# Reading the surface of a lipoyl-binding domain

The surface this binder covers is a run of strands and neighboring loops on a lipoyl-binding domain-containing protein from an Actinomycetes bacterium. The binder, a 75-residue miniprotein, meets it with a helix and the edge of a strand. All structures and outcomes here are computed predictions about the interface, not measurements.

Target sequence: MIEVFVPEMENEGQDVYIVDWFKEVGDSISEGDPLLEVMTDKANIEIPSPVTGTLTARNFEIDDRVTPGAALAAIEPA

Starting binder: SLSAEIQQGEVDADGNQHYFVIAREDGVTRRFNAVYDPRESRLTLTPLDGPVDQETKMAIKLKVLRFRRAVLRAQ

Predicted complex (target, then binder):
Amino acid sequence: MIEVFVPEMENEGQDVYIVDWFKEVGDSISEGDPLLEVMTDKANIEIPSPVTGTLTARNFEIDDRVTPGAALAAIEPA
Amino acid sequence: SLSAEIQQGEVDADGNQHYFVIAREDGVTRRFNAVYDPRESRLTLTPLDGPVDQETKMAIKLKVLRFRRAVLRAQ
Repeated sequence: MIEVFVPEMENEGQDVYIVDWFKEVGDSISEGDPLLEVMTDKANIEIPSPVTGTLTARNFEIDDRVTPGAALAAIEPA
Repeated sequence: SLSAEIQQGEVDADGNQHYFVIAREDGVTRRFNAVYDPRESRLTLTPLDGPVDQETKMAIKLKVLRFRRAVLRAQ
């Protein structure tokens, strides 16, 4: 299981919100494919999957404020 | 309790996409201009009916970003 996080430079002391998900739990995803979009005070960031596999969990819903340090998603590698 | 109507405006000379937003919460209507800079991936929201708190500002920005994504997906 591989966990996906907000990039550290965008996570420094800022609120982060879920804008949208581009995959659903159970979907196959390739490394580098867009997984979700988040919003920070500075910018909106598209977060890619770090691995090829299956999306097994989405830990936040659209519009949620992300808990600092929390994983956004889990992927079971192929 | 917060709802928003979003109208897509023009793309300006700098390539920024403009939006007009009418938000309603608890019987109060507020208007906003929003400008999306695609080079910086940044949405700037300007309240037209006085200042709003950070929580409301972020909620409106989220709605505009989702609207934008929906329009792009439809094209």

Each step makes one or more swaps in the working design, the best binder so far, and is compared with it.

## 1. What does changing arginine 66 to aspartate do?

Arg66, on the binder's helix, rests against the target's Val19 and Ile62. The swap is predicted to destabilize the complex severely, and no reliable pose emerges. Aspartate probably loses the long arm that reaches those residues, while bringing negative charge near the target's Asp20 and Asp63.

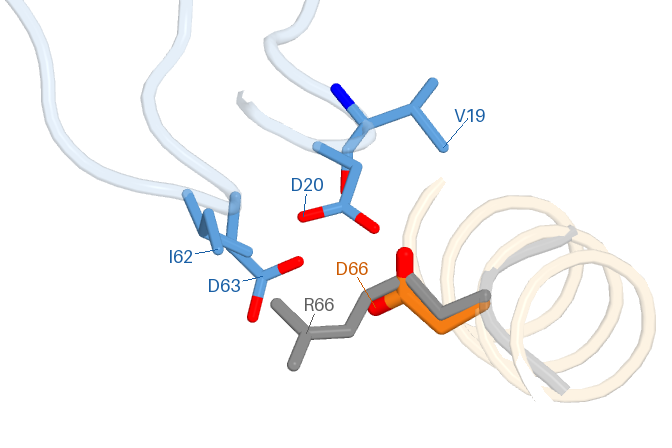
Arginine 66 to aspartate, overlaid on the earlier pose, with the old side chain gray, the new one orange and the target's Val19, Asp20, Ile62 and Asp63 blue. These views use one predicted model apiece and draw its polar contacts as dashes; the description keeps to bonds found in a majority of the models.

## 2. How does arginine 69 to tryptophan fare?

One helical turn along, the binder's Arg69 lies on the target's Phe22 and forms salt bridges with Glu37 and Glu46. Tryptophan is predicted to diminish binding sharply, leaving the placement uncertain. Its bulky, neutral ring seems a poor partner for two carboxylates.

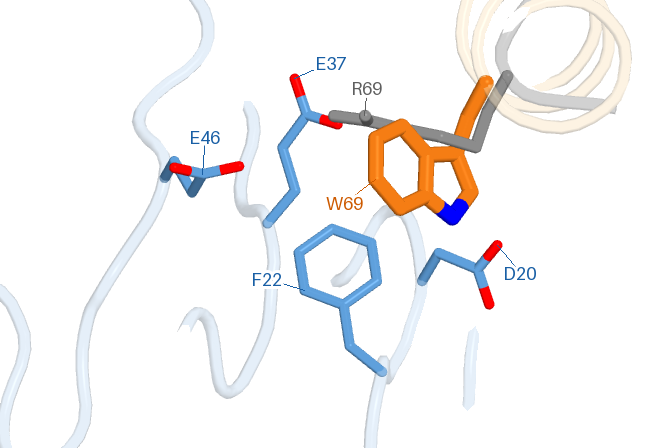
Arginine 69 to tryptophan, with the target's Asp20, Phe22, Glu37 and Glu46.

## 3. What about tyrosine 36 to alanine, glutamine 54 to isoleucine, arginine 66 to histidine and arginine 69 to lysine together?

The binder's strand residue Tyr36 grazes the target's Asn44, and its helix residue Gln54 grazes Asp41. Its Arg66 covers Val19 and Ile62, while Arg69 engages Phe22, Glu37 and Glu46. Predicted binding stays about level, and the swaps are not kept.

Ala36 makes no lasting contact, and Ile54 leans on the target's Asp41. His66 and Lys69 both touch the target's Val19, the first hydrogen-bonding to Asp63 and the second pairing with Glu37. Elsewhere, the binder's Glu55 gains a salt bridge to the target's Arg65 and Met58 reaches the target's Thr40, while Leu62 loses Val19. Gains and losses may cancel, but no swap can be judged separately.

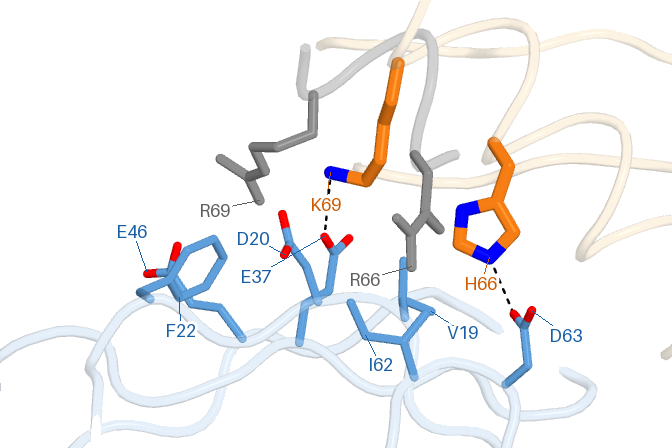
Arginine 69 to lysine and arginine 66 to histidine, with target residues including Val19, Glu37 and Asp63.

## 4. What comes of serine 41 to arginine?

Ser41, on a binder strand, forms a backbone-to-backbone hydrogen bond with the target's Asn44. The variant is predicted to bind about as tightly and is set aside. Arg41 keeps that bond, which needs no particular side-chain atom, and adds no contact.

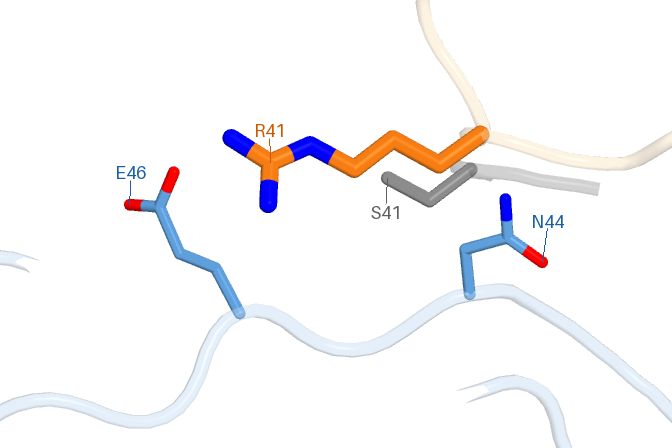
Serine 41 to arginine, with the target's Asn44 and Glu46.

## 5. How does glutamate 40 to aspartate turn out?

Glu40 sits in a binder loop and only brushes the target's Ala43. Shortening it is predicted to impair binding. Asp40 brushes the same residue, so the contacts do not explain the loss.

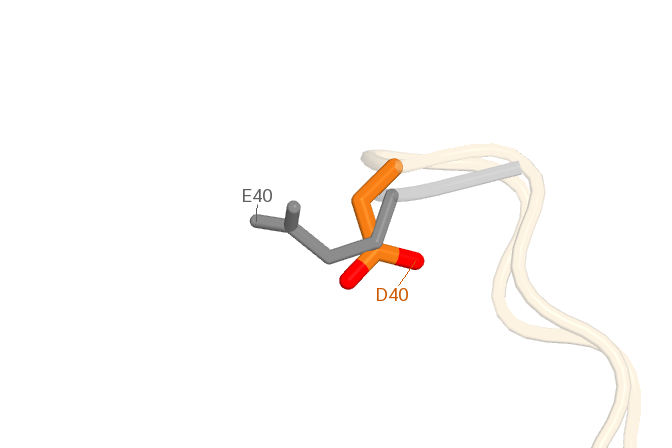
Glutamate 40 to aspartate, with no target residue close enough to draw.

## 6. What follows from leucine 62 to lysine?

Leu62, in the middle of the binder's helix, nestles against the target's Tyr17, Val19 and Met39. With lysine, the design is predicted to bind far more weakly and has no dependable pose. Burying a charge against this hydrophobic patch is probably costly, even with acidic residues nearby.

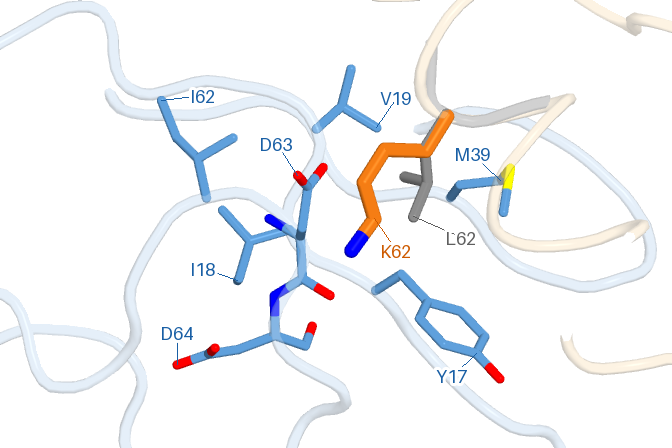
Leucine 62 to lysine, overlaid on the earlier pose, with target residues including Tyr17, Val19 and Met39.

## 7. What if glutamate 40 to glutamine, leucine 62 to tyrosine, arginine 66 to tryptophan and arginine 69 to methionine come together?

The binder's Glu40 skims the target's Ala43, and Leu62 covers Tyr17, Val19 and Met39. Its Arg66 meets Val19 and Ile62, and Arg69 meets Phe22, Glu37 and Glu46. The set is predicted to destabilize the complex greatly, with no trustworthy docking. Crowding by two large rings and the loss of two positive charges are both plausible causes, though no single swap can be blamed.

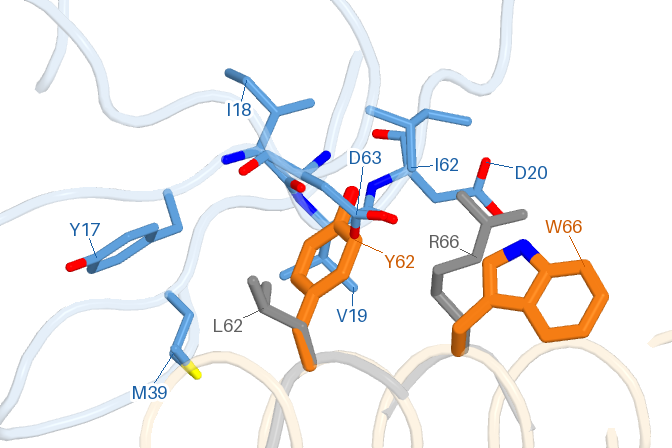
Leucine 62 to tyrosine and arginine 66 to tryptophan, overlaid on the earlier pose, with target residues including Tyr17, Val19, Met39 and Ile62.

## 8. Where does arginine 69 to histidine lead?

The binder's Arg69 spans the target's Phe22, Glu37 and Glu46. Histidine leaves predicted binding essentially unchanged and is not adopted. His69 lies against the target's Val19, Phe22 and Glu37 and hydrogen-bonds to Asp20 and Glu37, while the binder's Arg66 gains a salt bridge to Asp20. A compact hydrogen-bond donor can apparently make up for the lost ion pairs.

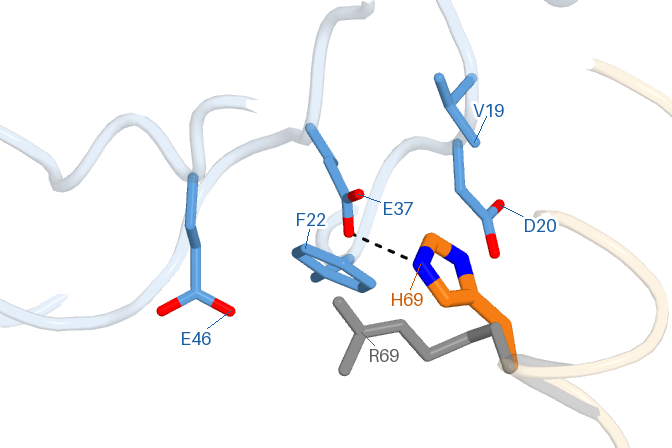
Arginine 69 to histidine, with the target's Val19, Asp20, Phe22, Glu37 and Glu46.

## 9. And arginine 69 to aspartate?

This swap reverses the charge of the binder residue that lies on the target's Phe22 and pairs with Glu37 and Glu46. It is predicted to impair binding badly, and the pose is unresolved. Aspartate cannot donate hydrogen bonds to those glutamates and probably repels them.

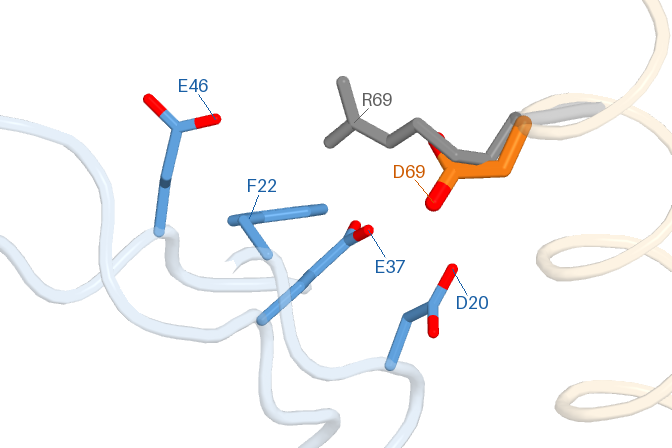
Arginine 69 to aspartate, overlaid on the earlier pose, with the target's Asp20, Phe22, Glu37 and Glu46.

## 10. What does serine 41 to glutamate do?

The binder's Ser41 holds the target's Asn44 through the backbone. Glutamate is predicted to diminish binding, and the model cannot place the binder with confidence. Since the long arginine is tolerated here, negative charge near an acidic surface is a likelier cause than size.

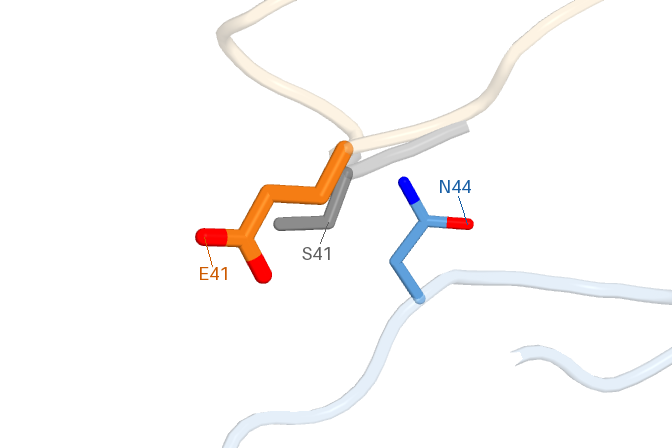
Serine 41 to glutamate, with the target's Asn44.

## 11. How does arginine 42 to serine fare?

Arg42, on the same binder strand, hydrogen-bonds to the backbone of the target's Lys42. The complex is predicted to be about as stable with serine, and the working design stays as it is. Ser42 only skims the target's Lys42, Ala43 and Asn44, suggesting that the lost bond contributes little.

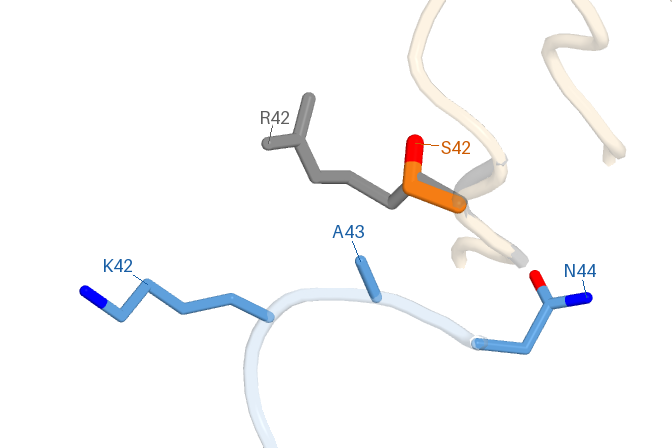
Arginine 42 to serine, with the target's Lys42, Ala43 and Asn44.

## 12. What about serine 41 to tyrosine, glutamine 54 to methionine, leucine 62 to phenylalanine and arginine 73 to valine at once?

The binder's Ser41 bonds to the target's Asn44, and Gln54 grazes Asp41. Its Leu62 sits on Tyr17, Val19 and Met39, and Arg73, late in the helix, forms a salt bridge with Asp20. This variant is predicted to bind much more weakly, without a credible pose. A ring may fit poorly in the leucine's place, but the other swaps could be responsible too.

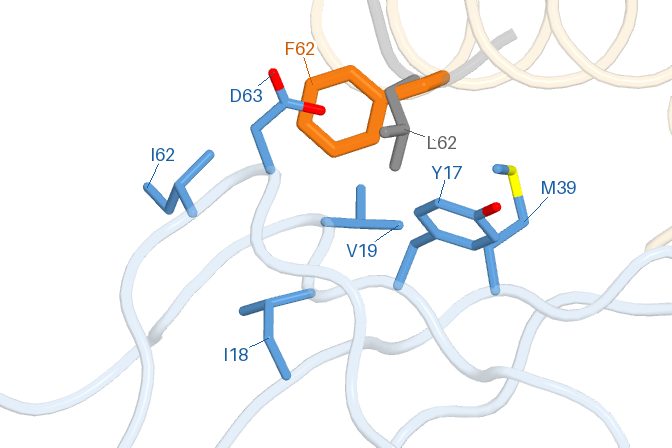
Leucine 62 to phenylalanine, with target residues including Tyr17, Val19 and Met39.

## 13. What comes of glutamine 54 to arginine?

Gln54, near the start of the binder's helix, makes only glancing contact with the target's Asp41. Arginine is predicted to boost binding, and the variant becomes the working design. Arg54 lies against the target's Asp15 and forms salt bridges with both Asp15 and Asp41. Its reach and charge likely let it use two loop carboxylates that glutamine leaves largely untouched.

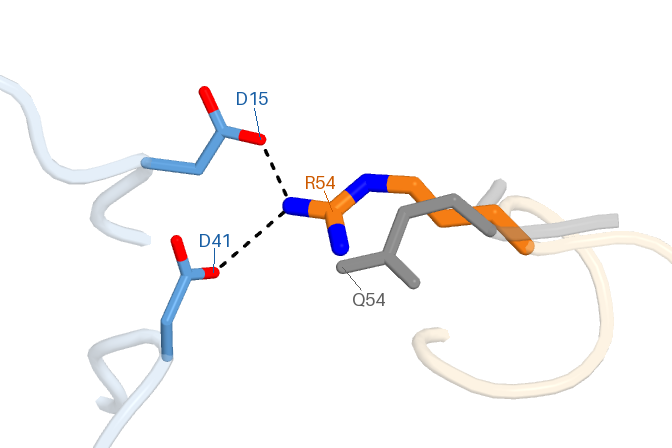
Glutamine 54 to arginine, with the target's Asp15 and Asp41.

## 14. How does arginine 73 to lysine turn out?

In the working design, the binder's Arg73 pairs with the target's Asp20 and touches Phe22. Little changes in predicted binding, so arginine stays. Lys73 has no persistent contact, while the binder's Arg66 gains a hydrogen bond to the backbone of the target's Val19. The Arg73 contacts seem dispensable, or else the new bond offsets them.

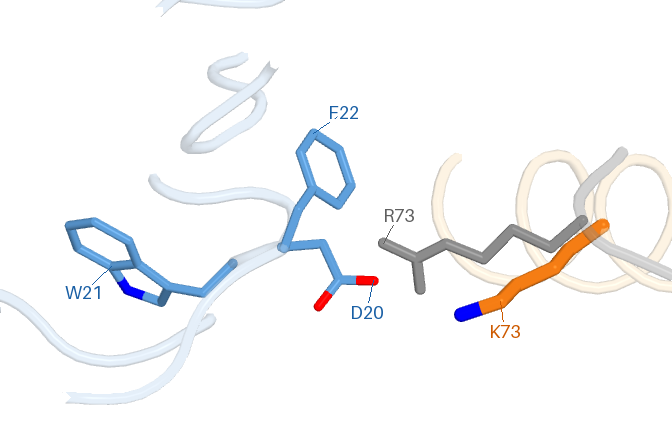
Arginine 73 to lysine, with the target's Asp20, Trp21 and Phe22.

## 15. What happens with arginine 66 to tryptophan alone?

The binder's Arg66 lies across the target's Val19 and Ile62. Tryptophan is predicted to destabilize the complex heavily, and no convincing pose is found. Although those neighbors are hydrophobic, the broad ring may be too bulky and too nonpolar for a spot flanked by aspartates.

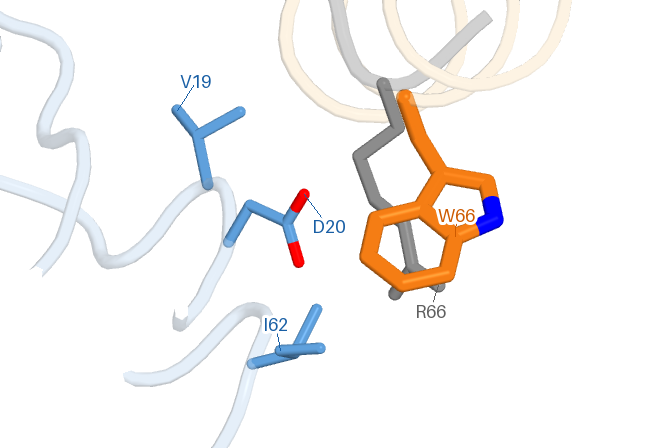
Arginine 66 to tryptophan, with the target's Val19, Asp20 and Ile62.

## 16. What follows from methionine 58 to isoleucine?

Met58, on the binder's helix, presses against the target's Tyr17 and Met39. With isoleucine the design is predicted to bind far more tightly, and the swap is carried forward.

Ile58 retains only the Tyr17 contact. The binder's Arg66 now touches the target's Asp20 and hydrogen-bonds to the Val19 backbone, while Arg73 loses its bridge to Asp20. A shorter, stiffer side chain may let the helix seat better, though the contacts alone do not explain so large a gain.

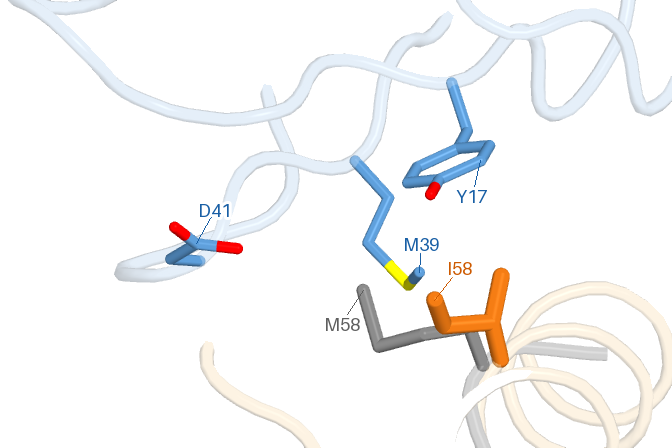
Methionine 58 to isoleucine, with the target's Tyr17, Met39 and Asp41.

## 17. Where does tyrosine 19 to phenylalanine lead?

Tyr19 lies on a binder strand and has no regular contact with the target. Removing its hydroxyl makes no appreciable difference to predicted binding, and the swap is left out. Phe19 also stays clear of the target, which probably explains the indifference.

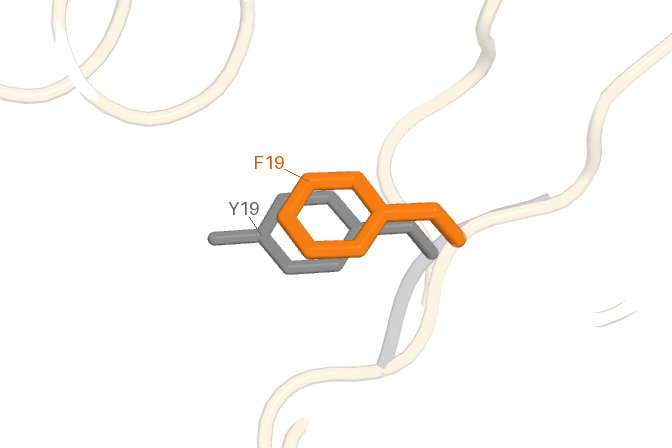
Tyrosine 19 to phenylalanine, with no target residue close enough to draw.

## 18. What if glutamine 8 to leucine, tyrosine 19 to phenylalanine, tyrosine 36 to phenylalanine and aspartate 53 to proline are combined?

The binder's Gln8 and Tyr19, on strands, and Asp53, in a loop, make no sustained target contact. Its Tyr36 now rests on the target's Asn44 and hydrogen-bonds to it. The combination is predicted to improve binding, and all four swaps enter the working design.

Leu8, Phe19 and Pro53 remain off the interface. Phe36 merely grazes the target's Asn44, while the binder's Ser41 gains another hydrogen bond to that residue's backbone. A steadier fold or one less negative charge might help. Phe19 does little alone, and the credit cannot be assigned to any one swap.

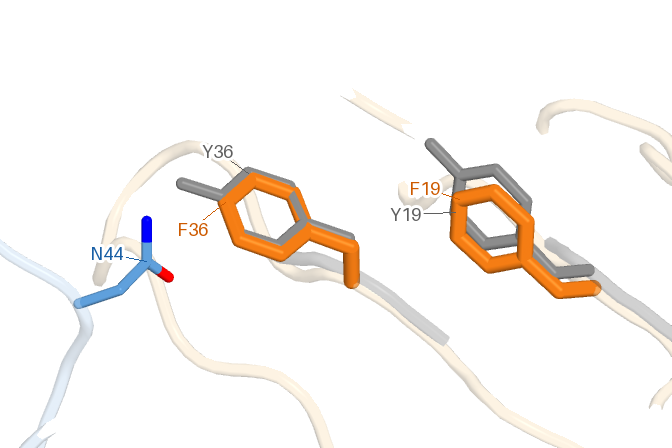
Tyrosine 36 to phenylalanine and tyrosine 19 to phenylalanine, with the target's Asn44.

## 19. What does arginine 66 to phenylalanine do?

The binder's Arg66 now lies against the target's Val19, Asp20 and Ile62, bonds to the Val19 backbone and forms a salt bridge with Asp63. Phenylalanine is predicted to diminish binding drastically, with no settled pose. It can make neither polar interaction, whereas the smaller histidine, tolerated among other swaps in step 3, still hydrogen-bonds to Asp63.

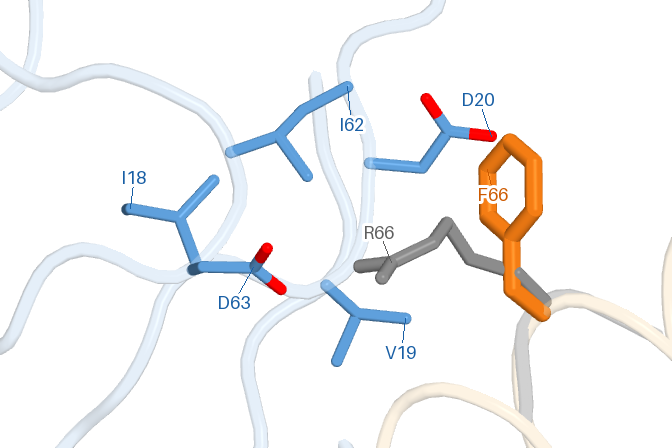
Arginine 66 to phenylalanine, overlaid on the earlier pose, with target residues including Val19, Asp20, Ile62 and Asp63.

## Which design comes out ahead?

The design from step 18 is the best overall, carrying Leu8, Phe19, Phe36, Pro53, Arg54 and Ile58. It is predicted to bind far more tightly than the starting binder, with a confidently modelled interface.

Final binder: SLSAEIQLGEVDADGNQHFFVIAREDGVTRRFNAVFDPRESRLTLTPLDGPVPRETKIAIKLKVLRFRRAVLRAQ

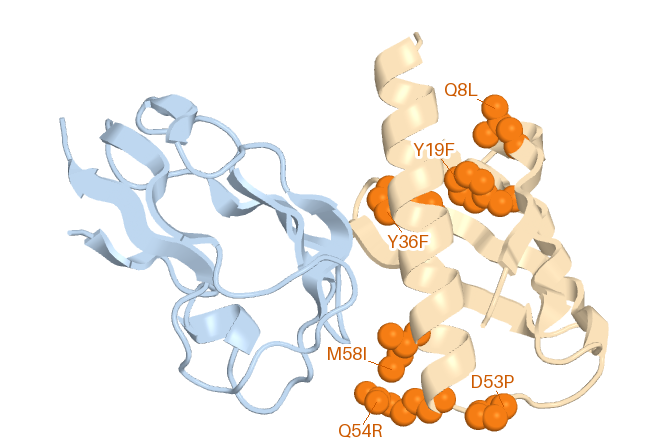
The whole final complex, with the target pale blue, the binder pale orange and the side chains that differ from the start as orange spheres.

## What does this target want from a binder?

The predictions favor a helix that covers the target's hydrophobic Tyr17, Val19 and Met39 with aliphatic side chains. Binder position 62 suits leucine, and 58 does much better with isoleucine than methionine. The binder's Lys61 and Leu65 also lie on this patch, though neither is varied.

Around the patch, the predictions favor positive charges or hydrogen-bond donors facing the target's acids: binder Arg54 for Asp15 and Asp41, Arg66 for Asp63 and the Val19 backbone, and Arg69 for Glu37 and Glu46. Histidine serves about as well at 69. The binder's strand adds backbone bonding from position 41 to the target's Asn44, while the side chains at 42 and 73 appear less important.

The binder swaps to avoid, by these predictions, are acids at 41, 66 or 69, lysine at 62, tryptophan at 66 or 69, phenylalanine at 66, and aspartate in place of Glu40. Aromatic rings at 62 are also suspect, although they appear only alongside other swaps.